# Tuning an antibody against a Streptomyces family I36 peptidase inhibitor

The starting design is an antibody Fv that sits across strands and loops of a peptidase inhibitor family I36 protein from Streptomyces. Structures and binding effects alike are a model's presumably sensible guesses, not measurements.

Target: MHRRTTALALALAAASLSAAPASAEAAPTRERGAGDVCFYTQPGYTGASWCYRPPGYADVPAPLHDNAASFESNADVTVYAIDWVRPGQCLYRTIWTGDRSTNWEWRNKLDAVQSVRPTDCQAG

Starting design: VH: QVQLVQSGAEVKKPGASVKVSCKAFGYTFTDYHIHWVRQAPGQGLEWVGWINPYSGKTNYAQKFQGRVTMTRDTSISTAYMELSRLRSDDTAVYYCARLDTDKEYLDIWGQGTMVTVSS VL: DIQMTQSPSSVSASVGDRVTIACRASESISIELNWYQQRPGKAPQLLIYAASRLQSGVPSRFSGSGSGTDFTLTINSLQPEDFATYYCQQYYTDRFTFGGGTKLEIK

Structure prediction before any mutation:
Amino acid sequence: MHRRTTALALALAAASLSAAPASAEAAPTRERGAGDVCFYTQPGYTGASWCYRPPGYADVPAPLHDNAASFESNADVTVYAIDWVRPGQCLYRTIWTGDRSTNWEWRNKLDAVQSVRPTDCQAG
Amino acid sequence: QVQLVQSGAEVKKPGASVKVSCKAFGYTFTDYHIHWVRQAPGQGLEWVGWINPYSGKTNYAQKFQGRVTMTRDTSISTAYMELSRLRSDDTAVYYCARLDTDKEYLDIWGQGTMVTVSS
Amino acid sequence: DIQMTQSPSSVSASVGDRVTIACRASESISIELNWYQQRPGKAPQLLIYAASRLQSGVPSRFSGSGSGTDFTLTINSLQPEDFATYYCQQYYTDRFTFGGGTKLEIK
Repeated sequence: MHRRTTALALALAAASLSAAPASAEAAPTRERGAGDVCFYTQPGYTGASWCYRPPGYADVPAPLHDNAASFESNADVTVYAIDWVRPGQCLYRTIWTGDRSTNWEWRNKLDAVQSVRPTDCQAG
Repeated sequence: QVQLVQSGAEVKKPGASVKVSCKAFGYTFTDYHIHWVRQAPGQGLEWVGWINPYSGKTNYAQKFQGRVTMTRDTSISTAYMELSRLRSDDTAVYYCARLDTDKEYLDIWGQGTMVTVSS
Repeated sequence: DIQMTQSPSSVSASVGDRVTIACRASESISIELNWYQQRPGKAPQLLIYAASRLQSGVPSRFSGSGSGTDFTLTINSLQPEDFATYYCQQYYTDRFTFGGGTKLEIK
């Protein structure tokens, strides 16, 4: 099942996204522990941004959903970008520790991110 | 004109060390991992390891753990691979290569550096 | 680490022939496999990524297929410039491994 509309189903959880960003962005814990993978709406790490902090699963919120033109990983763990293509079909793209892309091929596919390889998806 | 330019050939005696350089041109050096791959004469490709030029973090093939050190100098966009305690079976061409982080393949390769270890 | 086994180690063929090269992974790697071509005295060059996707500028006579553990590279209608050594390489983990190579020689 596609989770692109999880922002709707997670409107209640969207409060957690809007409540968490301020504290997550300021933390030295971010720089010490598993760091963030940050996504940007424009090439070259510019525009609106959203950062994922592993571990776990996270749906990508607007405005980054299907709209991440660049990313940079400062995470200490591998992160997997997920494209929920349609019910019963998903793709993933691996983001290794320290990977960066100034003009990401997957810009129109990013639906979710997690720190565990999604064994039910195909690499794509 | 994205390219990687490596230092020249080296001749070493067993027990010595060698340090090969790899200078990047035409792209932002810190945006891409650099991998090192070697090839003994008449043999296949053998992965040595990678360095993340942004953080300096490295990952080495088990075979080379304890003998290889990869470093970089971001001010001159240059990666280095040092191999110590050389022996004759380290004779090889050593390549550096850039990892394309979108598609995860080695898209730009240096010209190779021949390292000869002779007794 | 994941071992990659290529076969055959060498093959003799003529211009115009069709050649198939096999690569087997010691465990499933999904489609996370690349193919490189290396001409004598030159650095390797990418041909195919993600098992079957041709790199820009690679002639359509090259194709790749497979998933899981078994992969093939096919060259239709060999040209003189195709006589080279071919390597598969897995990127399922960030500890890359290459196959042993397949040398394609002119008959």

Numbering is sequential along each chain, and antibody residues are labelled heavy or light. CDR-H3 lies against target Arg93, Trp96 and the stretch from Asp99 to Glu105. Heavy Asp31 forms a salt bridge with target Arg100, while the light chain reaches target Tyr92, Trp96, Arg117 and Ala123. Each trial modifies the incumbent, the best design so far.

## Trial 1

Alanine in place of light Tyr91, with glycine in place of light Tyr92, is predicted to be very harmful. In the incumbent, light Tyr91 only grazes target Trp96, while light Tyr92 rests against target Arg117 and hydrogen-bonds to it through its own backbone. The variant cannot be placed reliably. Lost aromatic packing or a floppier CDR-L3 could be responsible.

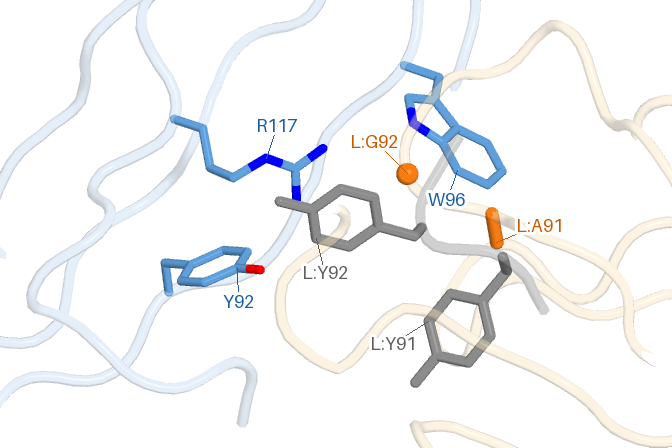
Alanine and glycine in place of light Tyr91 and Tyr92, near target Trp96 and Arg117, with old side chains gray, new ones orange and target residues blue. Here and below, any dashes link polar atoms that lie close in one sampled model; some don't hold up in repeat predictions, and the text doesn't count them.

## Trial 2

With tyrosine in place of heavy Leu99, the design is predicted to bind better and becomes the incumbent. Both side chains lie against target Trp96, but an aromatic ring probably suits the flat indole better. Nearby, heavy Glu104 leaves that tryptophan for a salt bridge with target Arg93. Heavy Asn52 also meets target Gly98, while heavy Lys103 eases off target Glu105.

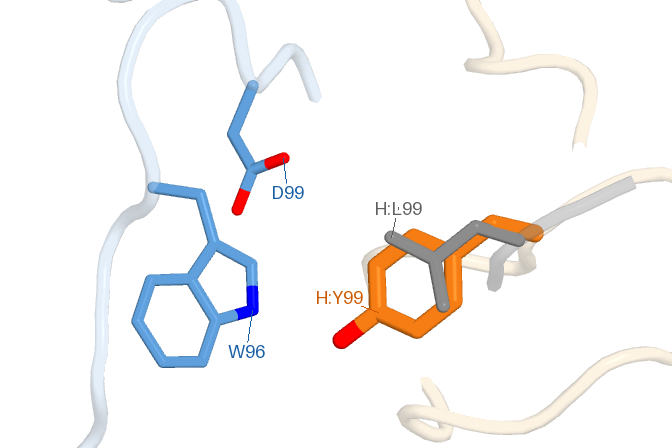
Tyrosine in place of heavy Leu99, with target Trp96 and Asp99.

## Trial 3

Aspartate in place of heavy Thr101 is predicted to bind far worse. The threonine fits against target Phe71 and Asp99 and hydrogen-bonds to the Arg100 backbone. Aspartate keeps that bond but loses the packing and puts a negative charge beside target Asp99, so repulsion is a likely cause. Heavy Asp31 also loses its salt bridge.

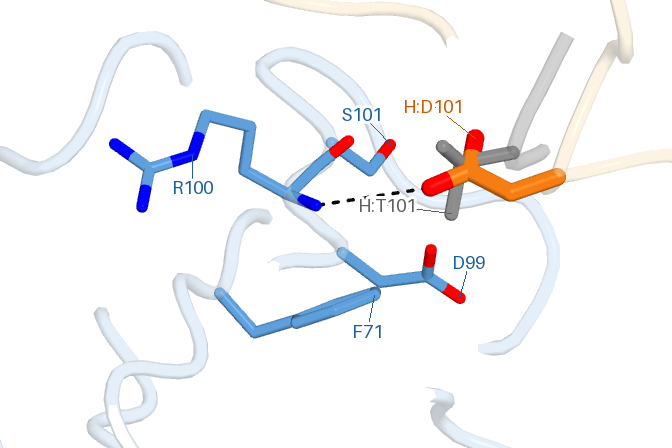
Aspartate in place of heavy Thr101, with target Phe71, Asp99 and Arg100.

## Trial 4

Threonine in place of light Glu32 is predicted to be harmless but no gain, so the incumbent stays. The glutamate hydrogen-bonds to target Tyr92 and pairs with target Arg117, whereas threonine merely brushes target Ala123. Those polar contacts apparently contribute little overall, perhaps because they only just repay the cost of shedding water.

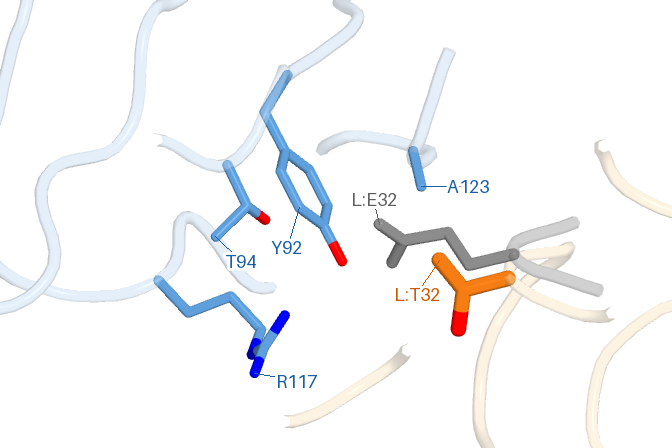
Threonine in place of light Glu32, with target Tyr92, Arg117 and Ala123.

## Trial 5

This trial puts asparagine in place of heavy Asp31, arginine in place of heavy Glu104, serine in place of light Glu32 and aspartate in place of light Thr93. The combination is predicted to be very harmful.

The replaced acids pair with target Arg100, Arg93 and Arg117 respectively, and light Thr93 skims target Trp96. Giving up those salt bridges together may be too much, but without a dependable pose no single mutation can be blamed.

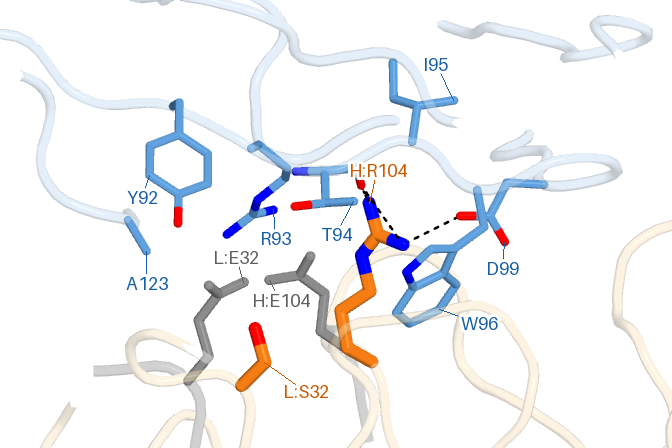
Arginine in place of heavy Glu104 and serine in place of light Glu32, with target Tyr92, Arg93 and Trp96.

## Trial 6

With arginine in place of heavy Asp31, glutamate in place of heavy Lys57, lysine in place of heavy Asp102 and threonine in place of light Tyr92, the antibody is predicted to bind far worse.

No trustworthy pose emerges. In the incumbent, heavy Asp31 engages target Tyr45 and Arg100, so reversing its charge could create repulsion. The mutations also put at risk heavy Asp102's hold on target Arg93, Trp104 and Glu105, and light Tyr92's on target Arg117. Heavy Lys57 has little contact to lose.

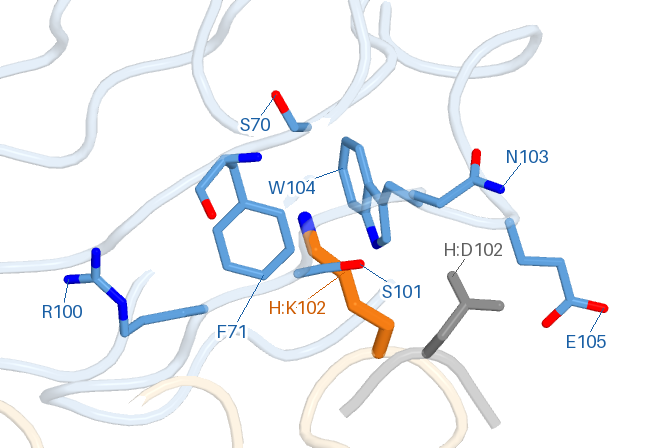
Lysine in place of heavy Asp102, laid onto the incumbent's pose, with target Ser101, Trp104 and Glu105.

## Trial 7

Histidine in place of heavy Lys57 plus tyrosine in place of heavy Thr101 is predicted to be strongly harmful. Heavy position 57 remains at the fringe, by target Thr97. The tyrosine leans on target Asp99 and Arg100 but loses threonine's contact with Phe71 and its bond to the Arg100 backbone. The ring is plausibly too bulky here, though its effect is not isolated.

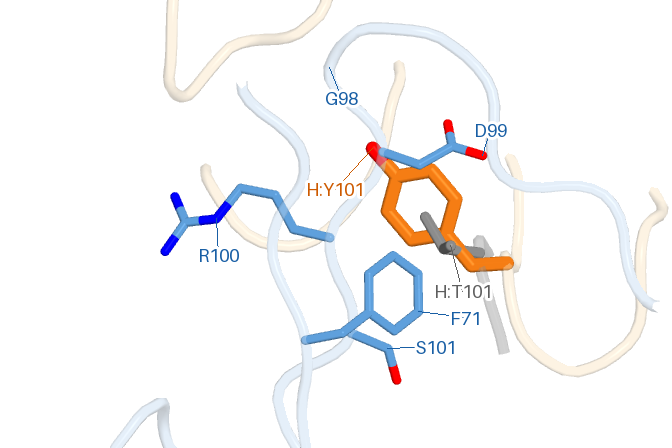
Tyrosine in place of heavy Thr101, with target Phe71, Asp99 and Arg100.

## Trial 8

Here isoleucine goes in place of heavy Asp31, aspartate in place of heavy Tyr99, alanine in place of heavy Thr101 and glutamate in place of light Asp94. The result is predicted to bind much worse.

Its placement is uncertain, so only the old contacts offer clues. The heavy mutations remove the acid facing target Arg100, the ring against target Trp96 and the threonine beside target Phe71. The light mutation lengthens an acid already touching that tryptophan. Any of these could contribute.

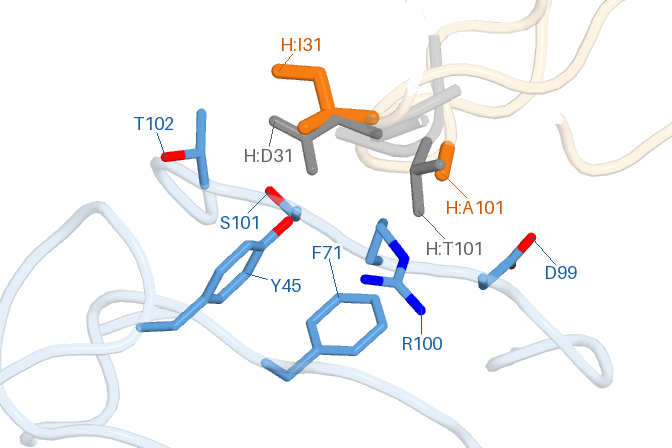
Isoleucine and alanine in place of heavy Asp31 and Thr101, with target Tyr45, Phe71 and Arg100.

## Trial 9

Threonine in place of heavy Lys103, together with asparagine in place of light Asp94, is predicted to be harmful. The lysine's glancing contact with target Glu105 disappears, while asparagine sits against target Trp96 as aspartate does. These small differences do not explain the outcome, although longer-range attraction to the glutamate might matter.

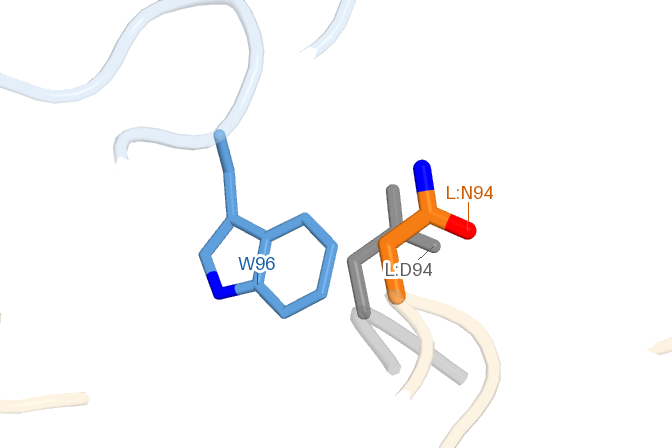
Asparagine in place of light Asp94, with target Trp96.

## Trial 10

The mutations are leucine in place of heavy Tyr99, arginine in place of heavy Glu104, glycine in place of light Tyr91 and aspartate in place of light Thr93. This variant is predicted to bind worse.

Leucine still touches target Trp96 but undoes the earlier helpful mutation. Arginine reaches target Thr94 and Trp96, while turning the salt bridge with Arg93 into a meeting of like charges. Both light positions stay marginal, and heavy Asp102 loses contacts with target Trp104 and the Glu105 backbone. The cost may well be shared.

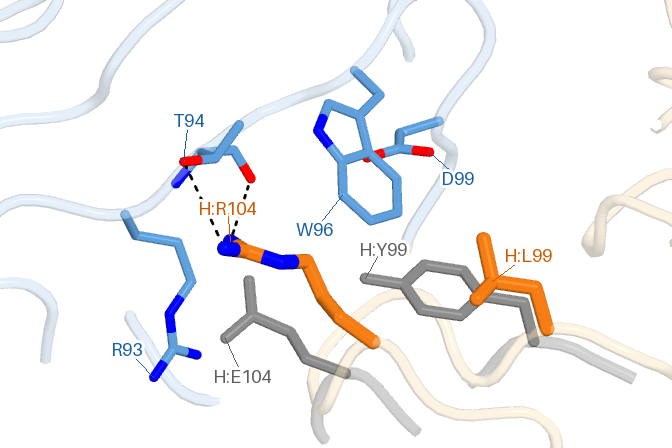
Arginine and leucine in place of heavy Glu104 and Tyr99, with target Arg93, Thr94 and Trp96.

## Trial 11

Lysine in place of heavy His33, with arginine in place of heavy Glu104, is predicted to be very helpful, and both enter the incumbent.

Lysine keeps histidine's packing against target Gly98, shifts the backbone hydrogen bond from Gly98 to Thr97, and adds a salt bridge with target Asp99. Arginine gives up the salt bridge to target Arg93, yet lies against it despite their like charges and bonds to the backbone of target Gly124. Light Glu32 loses its packing against target Tyr92.

Pairing target Asp99 with a positive charge is an appealing explanation, given trial 3, but neither mutation is tested alone.

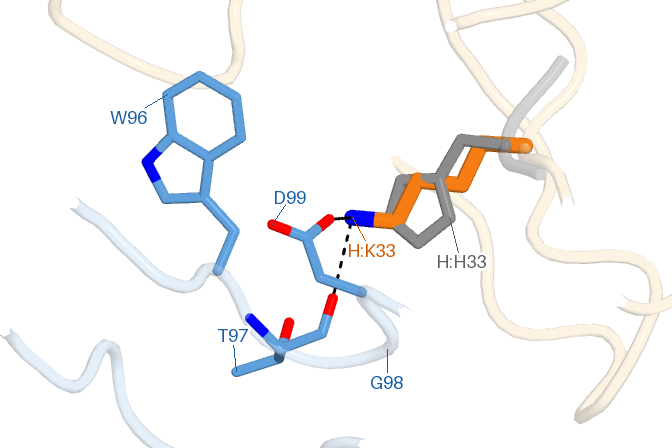
Lysine in place of heavy His33, with target Thr97, Gly98 and Asp99.

## Trial 12

Putting phenylalanine in place of heavy Tyr99, glycine in place of heavy Arg104, proline in place of heavy Tyr105 and asparagine in place of light Arg53 is predicted to be very harmful.

Phenylalanine still meets target Trp96, but glycine abandons target Arg93 and Gly124. The other mutated positions make no lasting contact before or after. Adjacent glycine and proline could reshape CDR-H3, which would fit heavy Asp102 losing its bond to the target Glu105 backbone.

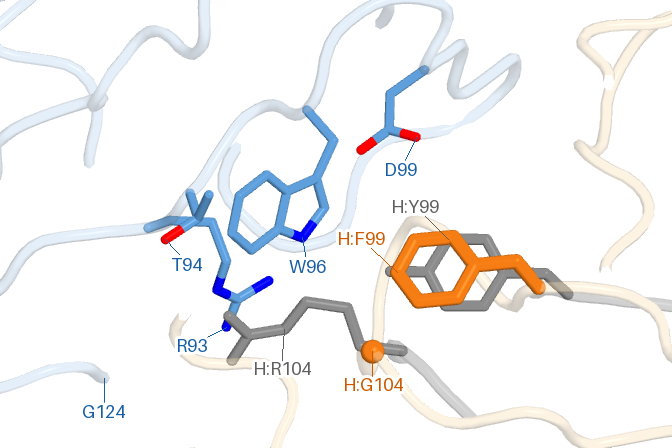
Glycine and phenylalanine in place of heavy Arg104 and Tyr99, with target Arg93, Trp96 and Gly124.

## Trial 13

Phenylalanine in place of heavy Tyr54 is predicted to bind about equally well, leaving the incumbent unchanged. Either ring rests against target Arg100, which suggests that the hydroxyl is dispensable at this CDR-H2 position.

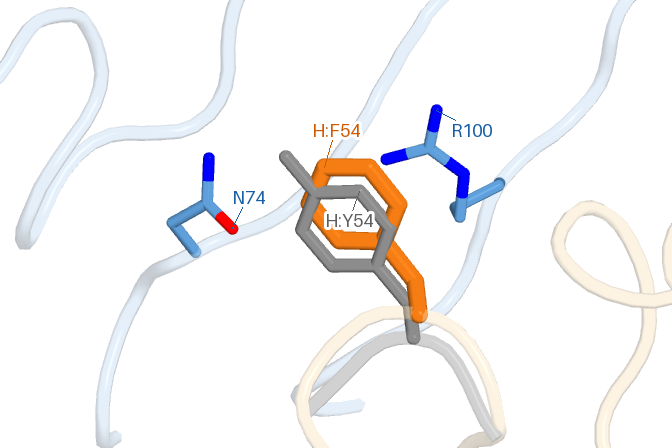
Phenylalanine in place of heavy Tyr54, with target Asn74 and Arg100.

## Trial 14

With glutamate in place of heavy Trp50, threonine in place of heavy Asn52, tyrosine in place of light Ser30 and leucine in place of light Asp94, the design is predicted to bind worse.

Threonine gains packing against target Gly98, tyrosine spreads over target Tyr92, Gln122 and Ala123, and leucine stays on target Trp96. However, heavy Asp31 loses its salt bridge and heavy Tyr99 comes off that tryptophan. Heavy Trp50 only grazes target Thr97, and glutamate makes no steady contact, but the large ring may have been supporting neighbouring loops.

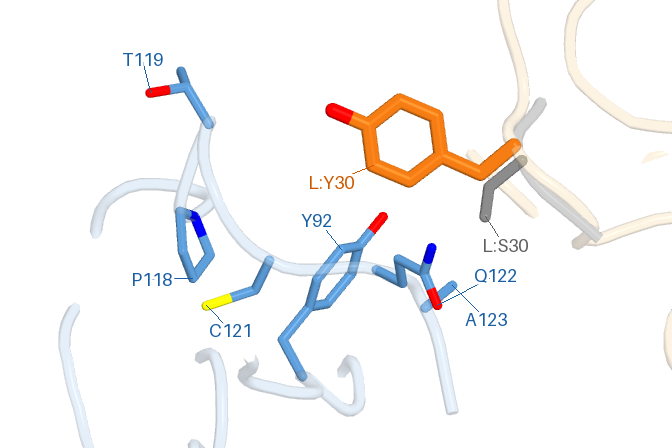
Tyrosine in place of light Ser30, with target Tyr92, Gln122 and Ala123.

## Trial 15

Alanine in place of heavy Tyr54, leucine in place of heavy Tyr99, lysine in place of heavy Asp102 and leucine in place of light Asp94 are together predicted to be severely harmful.

The variant has no convincing pose. It removes the rings facing target Arg100 and Trp96, swaps an acid beside that tryptophan, and reverses a charge beside target Trp104 and Glu105. As in trial 6, lysine at heavy 102 is a suspect, perhaps being too long, but it again arrives in company.

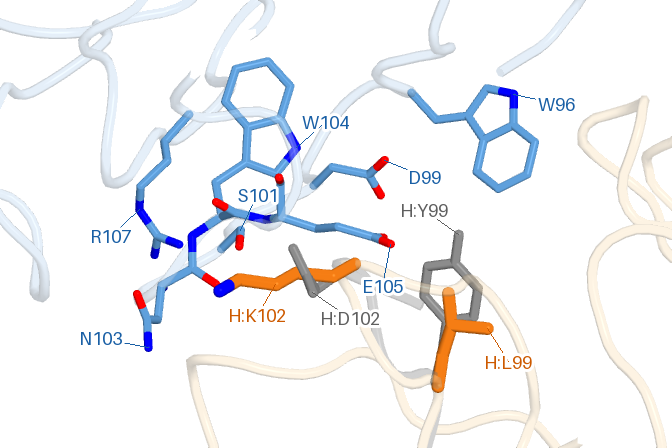
Lysine and leucine in place of heavy Asp102 and Tyr99, laid onto the incumbent's pose, with target Trp96, Trp104 and Glu105.

## Trial 16

This trial puts serine in place of heavy Asn52, phenylalanine in place of heavy Tyr54, glutamine in place of heavy Ser55 and aspartate in place of light Ser30. The set is predicted to be helpful and is carried forward.

Serine turns a faint contact with target Gly98 into packing and a backbone hydrogen bond. Phenylalanine keeps target Arg100 and adds Glu72 and Gly98. Glutamine, longer than the unengaged serine it replaces, bonds to target Asn74 and the Ser73 backbone. Aspartate firms up a slight touch on target Ala123 with a bond to its backbone. Since phenylalanine alone is neutral, the gain probably needs some of the new polar contacts.

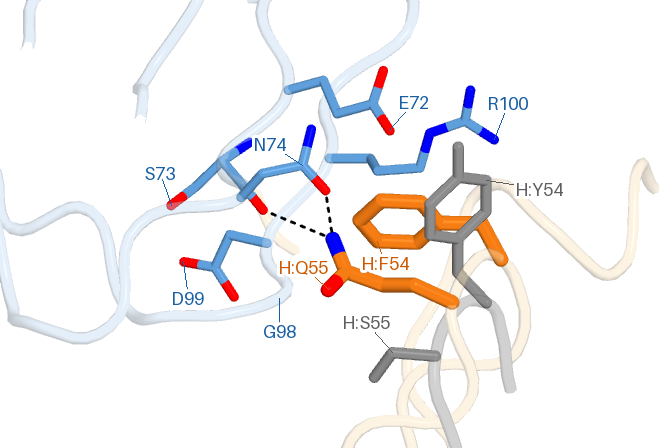
Phenylalanine and glutamine in place of heavy Tyr54 and Ser55, with target Glu72, Ser73, Asn74 and Arg100.

## What this target wants

The best design overall comes from trial 16 and is predicted to bind far better than the start. It carries heavy Lys33, Ser52, Phe54, Gln55, Tyr99 and Arg104, plus light Asp30.

Final design: VH: QVQLVQSGAEVKKPGASVKVSCKAFGYTFTDYKIHWVRQAPGQGLEWVGWISPFQGKTNYAQKFQGRVTMTRDTSISTAYMELSRLRSDDTAVYYCARYDTDKRYLDIWGQGTMVTVSS VL: DIQMTQSPSSVSASVGDRVTIACRASESIDIELNWYQQRPGKAPQLLIYAASRLQSGVPSRFSGSGSGTDFTLTINSLQPEDFATYYCQQYYTDRFTFGGGTKLEIK

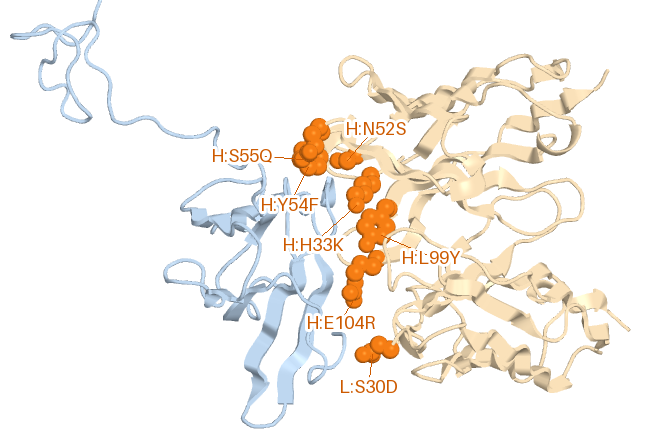
The whole final complex, with the target pale blue, the binder pale orange and side chains that differ from the start as orange spheres.

The predictions favor an interface centred on target Trp96 through Arg100. The clearest preferences, from single mutations, are tyrosine over leucine at heavy 99 and small, neutral threonine over aspartate at heavy 101.

Combined mutations suggest an acid at heavy 31 for target Arg100, lysine at heavy 33 for target Asp99 together with arginine at heavy 104, and aspartate kept at heavy 102. Around that core, the predictions favor an aromatic ring at heavy 54, tyrosine at light 92 against target Arg117, and polar side chains at heavy 52, heavy 55 and light 30 that reach the target's backbone. Light 32 tolerates threonine.

They disfavor an acid at heavy 101, and combinations that put bulk there, reverse the charge at heavy 31 or 102, bring glycine or proline into the CDR3 loops, or remove heavy Trp50. Extra packing at the rim is not expected to make up for a disturbed core.